Side-chain replacements in a minibinder against an aminopeptidase P family protein

The target is an aminopeptidase P family N-terminal domain-containing protein from Enterobacteriaceae.

Target sequence: MTLLASLRDWLKAQQLDAVLLSSRQNKQPHLGISTGSGYVLISRESAHILVDSRYYADVEARTQGYQLHLLDATHTLATIARQIIADEQLQTLGFEGQQVSWETAHRWQSELNAKLVSATPDVLRQIKTPEEVEKIRLACGIRRQLVLPTRANYTGRPLQCDIKSR

Starting binder sequence: GSNVTKKEYEKALEEFEYYEKENEKGIKELKKIGISPDVIEYAENYLDDAEYVDDFDEEEVVNYVRGMKNFAKFIEKQL

All structures and outcomes here are computed predictions, not laboratory measurements.

The first design makes the replacement N45->D in the binder's second helix, and its predicted hold on the target is neither tighter nor looser. Asparagine rests against target S37, whereas aspartate only grazes S37, Y39 and R54. Binder D49 picks up packing on S37, perhaps compensating. The starting binder remains the template, the best design so far, on which each replacement is made.

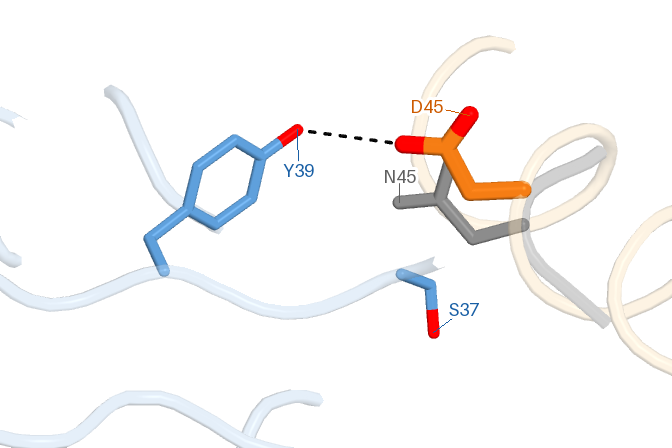
N45->D beside target S37 and Y39, with the old side chain gray, the new one orange and target residues blue. Each close-up shows one of several predicted models, with close polar atoms joined by dashes; some don't hold up in repeat predictions, and the text doesn't count them.

With E20->I in the first helix, the modelled interaction is about as strong as before. The glutamate has no stable partner on the target, and isoleucine merely brushes target Y154. A hydrophobic side chain apparently adds little from so marginal a position.

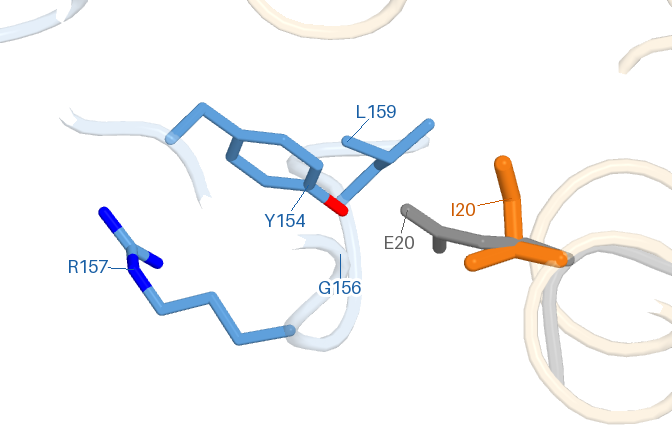
E20->I near target Y154, G156, R157 and L159, with the old binder laid onto the new pose.

Carrying E60->L in the fourth helix, the binder is predicted to rank alongside the template. Leucine keeps the packing on target D58 and adds I33, but gives up the salt bridge to target R62. Binder D57 pairs with that arginine instead, which may make the exchange an even one.

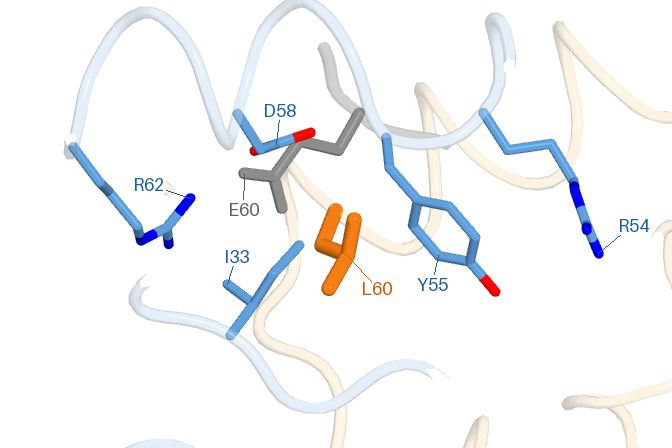
E60->L with target I33, R54, Y55, D58 and R62.

For P37->Y in the second helix, predicted binding is essentially unchanged. Proline and tyrosine both only skim target R107, so the larger ring finds no real surface to cover. The template is still the starting binder.

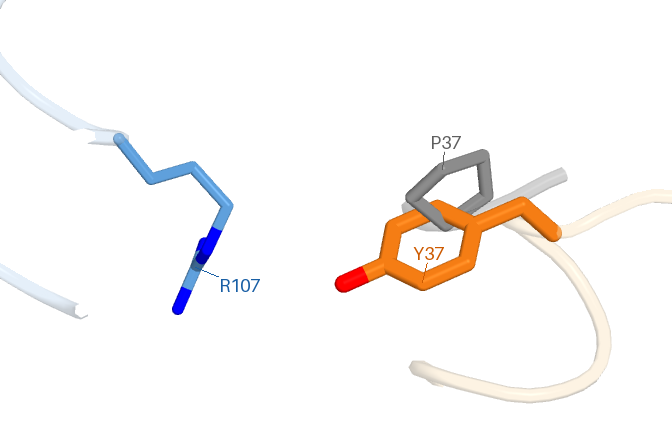
P37->Y beside target R107.

F16->R, applied to the first helix, yields a far looser binder in the prediction. The phenylalanine makes no lasting contact with the target, yet with arginine the complex cannot be modelled with confidence. Contacts do not explain this; the ring may support the binder's own fold.

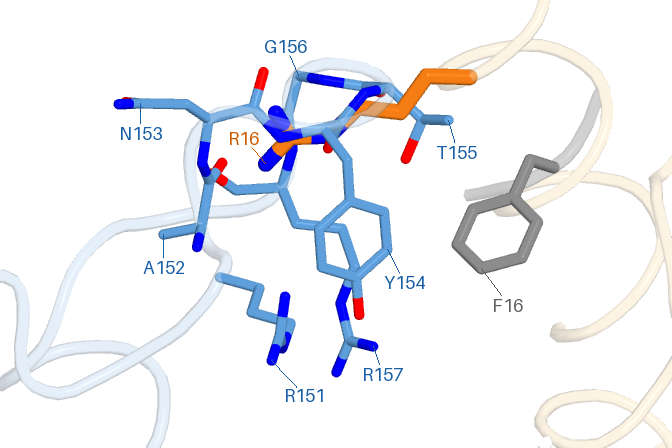
F16->R near target residues R151 through R157, with the variant laid onto the earlier design's pose.

With F16->P installed, the binder is expected to be greatly inferior. Again no reliable pose emerges. Proline lacks the backbone NH that a helix needs, but since arginine also fares badly, loss of the phenylalanine itself is a plausible common cause. F16 stays.

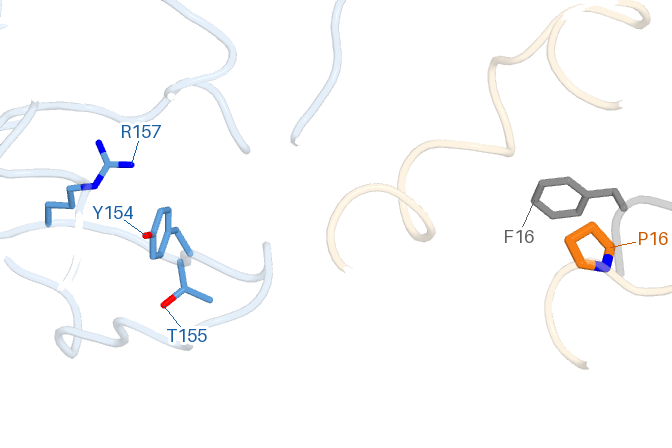
F16->P near target Y154, T155 and R157.

The replacement Y64->F, in the fourth helix, loosens the predicted hold. Tyrosine hydrogen-bonds to target R54 and lies against R54 and Y55. Without the hydroxyl, the ring hardly reaches R54, and binder D49 loses contacts with target G36 and S37 as the pose shifts. The hydroxyl may help seat the binder on these loops.

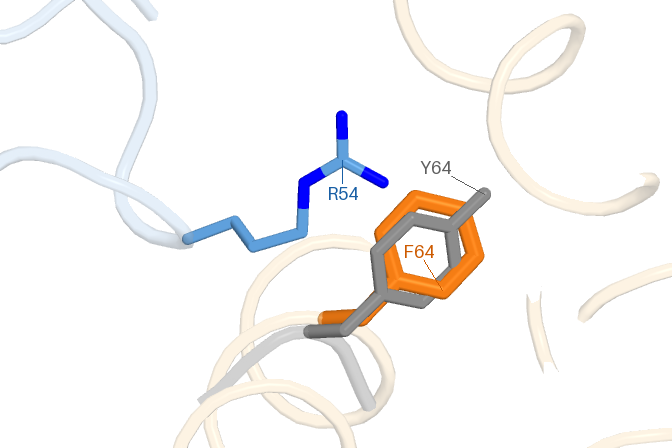
Y64->F beside target R54, with the old binder laid onto the new pose.

Owing to Y46->L in the second helix, the modelled interaction is severely undermined. The tyrosine packs against target D52 and R54 and hydrogen-bonds to S53, with a backbone bond to R54 as well. Leucine leaves no dependable pose to inspect, but a shorter aliphatic side chain probably cannot replace the broad ring and its polar tip.

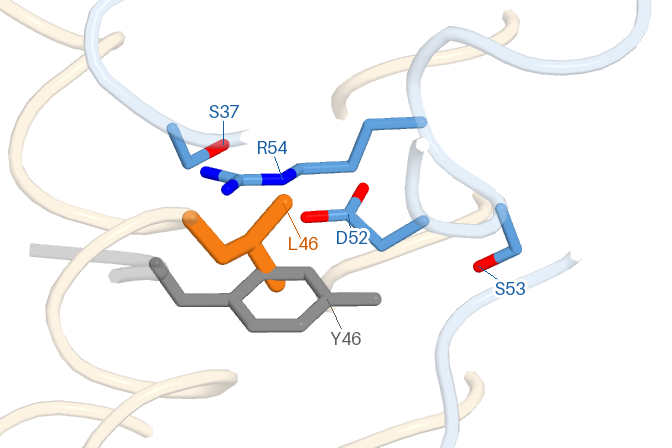
Y46->L with target S37, D52, S53 and R54, the variant laid onto the earlier design's pose.

With E59->H in the fourth helix, the binder is predicted to rank above the template. The glutamate sits close to target D58, one negative charge facing another, while histidine hydrogen-bonds to it. Turning repulsion into attraction is the likely benefit, and the shifted pose also gives binder D54 a salt bridge to target R151. This design becomes the template.

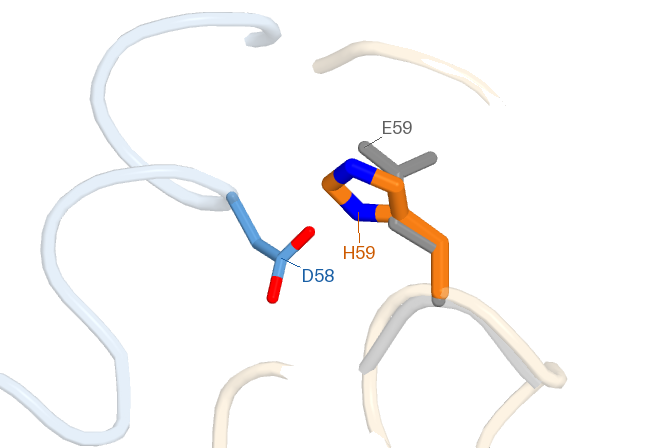
E59->H beside target D58, with the old binder laid onto the new pose.

For Y64->F, now made alongside H59, predicted binding is weakened. This time the ring stays packed against target R54 and Y55, but the hydrogen bond to R54 is missing. That points more directly to the value of the hydroxyl, and tyrosine is retained.

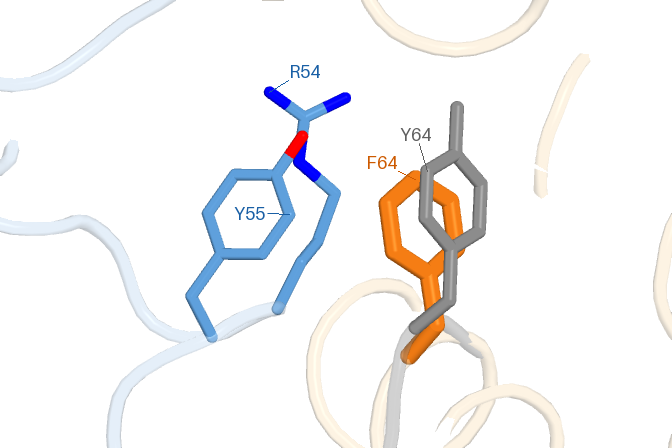
Y64->F with target R54 and Y55, the old binder laid onto the new pose.

H59->F yields a much looser binder in the model. Phenylalanine cannot hydrogen-bond to target D58 and finds no other steady contact, and binder N63 loses its own bond to D58. Simply lacking a negative charge seems insufficient here: the aspartate appears to need a polar partner. H59 stays.

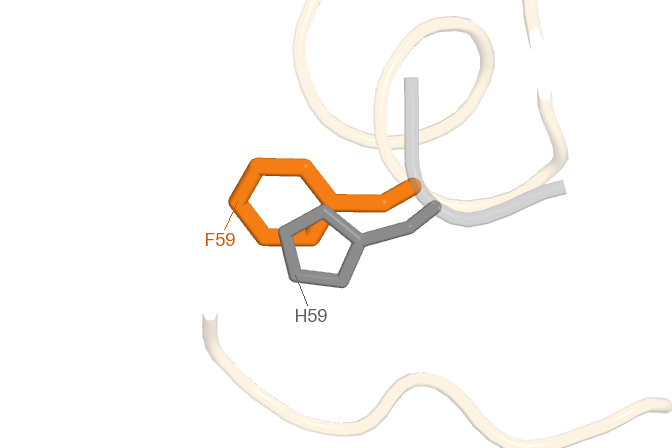
H59->F, with the old binder laid onto the new pose and no target residue close enough to draw.

With N63->Q installed in the fourth helix, the binder is expected to be inferior. Asparagine both packs on target D58 and hydrogen-bonds to it. Glutamine carries the same amide one carbon farther out and only grazes target S53, R54, A57 and D58, suggesting that length matters as much as the functional group.

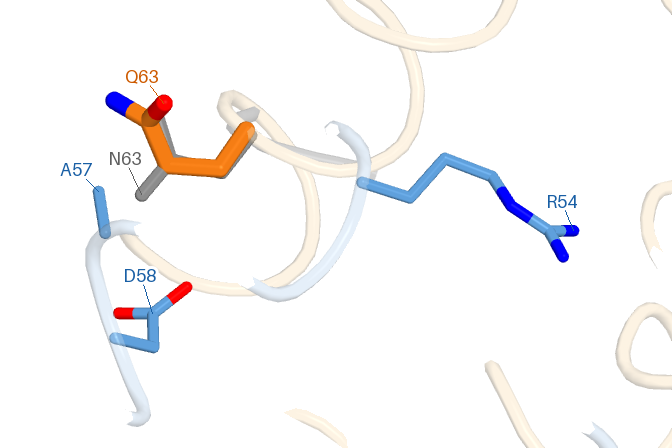
N63->Q with target R54, A57 and D58.

The replacement N45->Q tightens the predicted hold. Glutamine keeps the asparagine's packing on target S37 and the backbone bond to R54. It also reaches target Y39, packing and hydrogen-bonding there, and bonds to the backbone of G38. Here the extra carbon seems to deliver the amide to partners that neither asparagine nor aspartate engages well. Q45 joins H59 in the template.

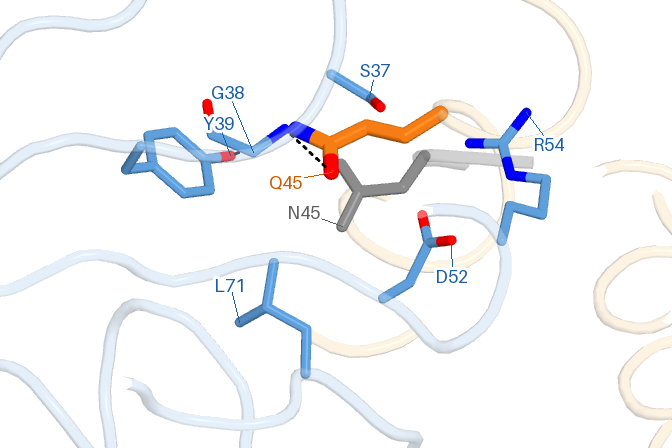
N45->Q with target S37, G38, Y39, D52, R54 and L71.

Through D55->T in the third helix, the modelled interaction is undermined. Aspartate only brushes target L146 and threonine has no steady contact, so local contacts explain little. The cost may be indirect: in the shifted pose, binder D38 and E41 lose hydrogen bonds to target T76 and Y39, respectively. The aspartate is kept.

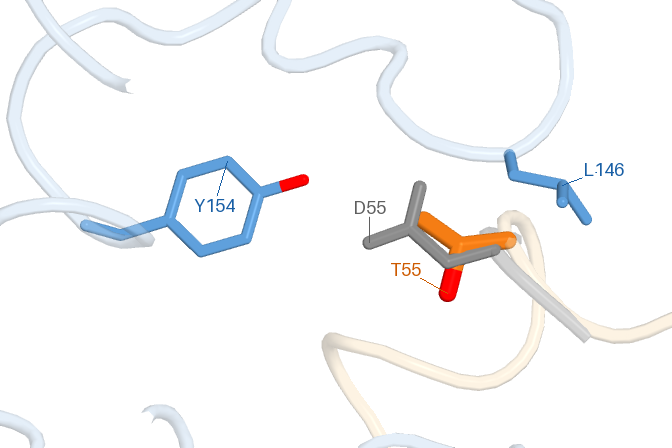
D55->T near target L146 and Y154, with the old binder laid onto the new pose.

With D54->M, also in the third helix, the binder is predicted to rank above the template. Aspartate scarcely meets target Q145 and L146, whereas methionine packs against R143 and V147 on a target helix. Its flexible, nonpolar chain plausibly suits the valine and the arginine's hydrocarbon stem. The pose also shifts: binder D48 gains a salt bridge to target R54 and a hydrogen bond to Y55, while some bonds are lost, including that from binder Q45 to target G38. M54 is carried forward.

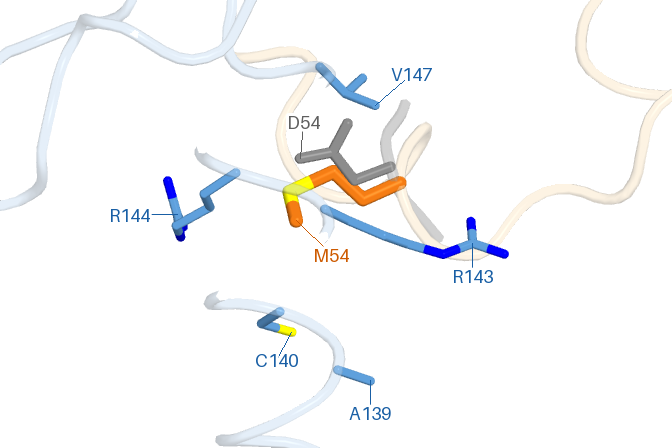
D54->M with target A139, C140, R143, R144 and V147, the old binder laid onto the new pose.

For N63->H, predicted binding is weakened. Histidine rests on target A57 instead of bonding to D58, and binder D48 loses its links to target R54 and Y55. Like glutamine, it is larger than asparagine and gives up the bond to D58, which suggests a close geometric requirement. N63 remains.

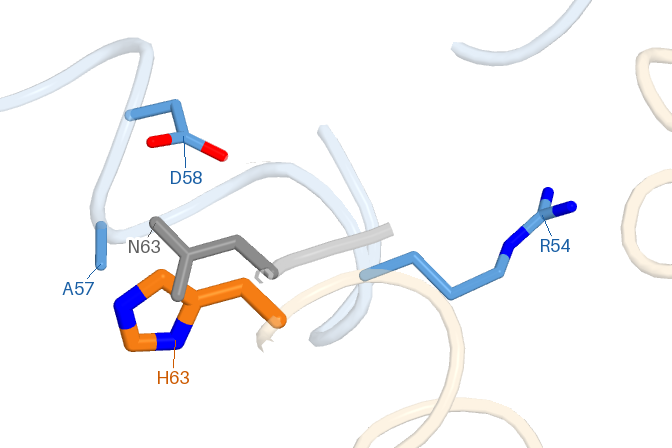
N63->H with target R54, A57 and D58.

Y64->Q yields a far looser binder in the prediction. Glutamine hydrogen-bonds to target R54 and Y55 but lacks the tyrosine's packing against them, and binder Q45 loses contacts with target S37 and R54. Taken with the phenylalanine designs, this implies that the position needs both ring and hydroxyl. Y64 is kept.

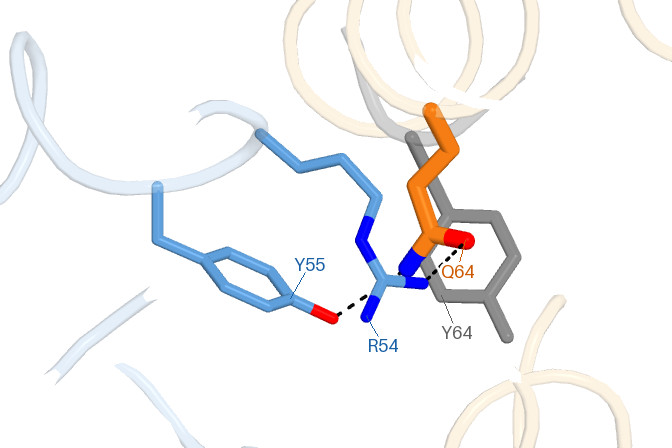
Y64->Q with target R54 and Y55, the old binder laid onto the new pose.

The best design overall combines N45->Q/D54->M/E59->H. It is predicted to bind far better than the starting binder, with a confidently modelled interface.

Final binder sequence: GSNVTKKEYEKALEEFEYYEKENEKGIKELKKIGISPDVIEYAEQYLDDAEYVMDFDEHEVVNYVRGMKNFAKFIEKQL

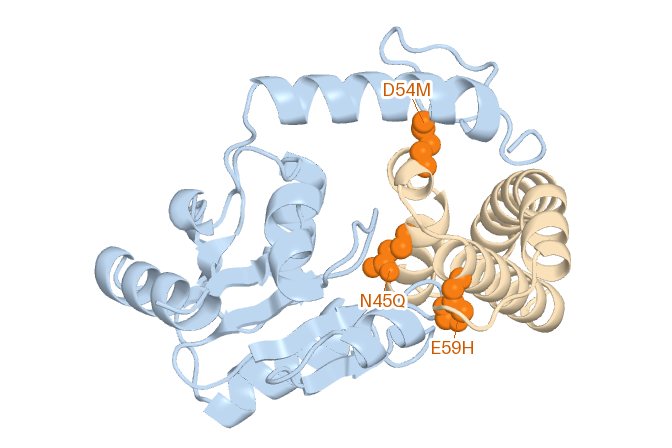
The whole final complex, with the target pale blue, the binder pale orange and side chains that differ from the start as orange spheres.

Against this target, the predictions favor aromatic packing combined with well-placed hydrogen bonds around the loop from D52 to Y55. Tyrosines at binder positions 46 and 64 both lie against target R54, supported in the final model by binder D48, Y52 and F56 around target Y55. Target D58 is best met by polar partners of the right size, histidine at binder position 59 and asparagine at 63. Binder position 45 favors an amide long enough to reach target Y39, and position 54 a nonpolar side chain that can lie against target R143 and V147.

The same predictions argue against an acid or a purely hydrophobic ring at binder position 59, larger side chains at 63, leucine at 46, and giving up either ring or hydroxyl at 64. Binder F16 and D55 are best left alone despite making little or no contact with the target, while the replacements tried at 20, 37 and 60 offer no predicted gain.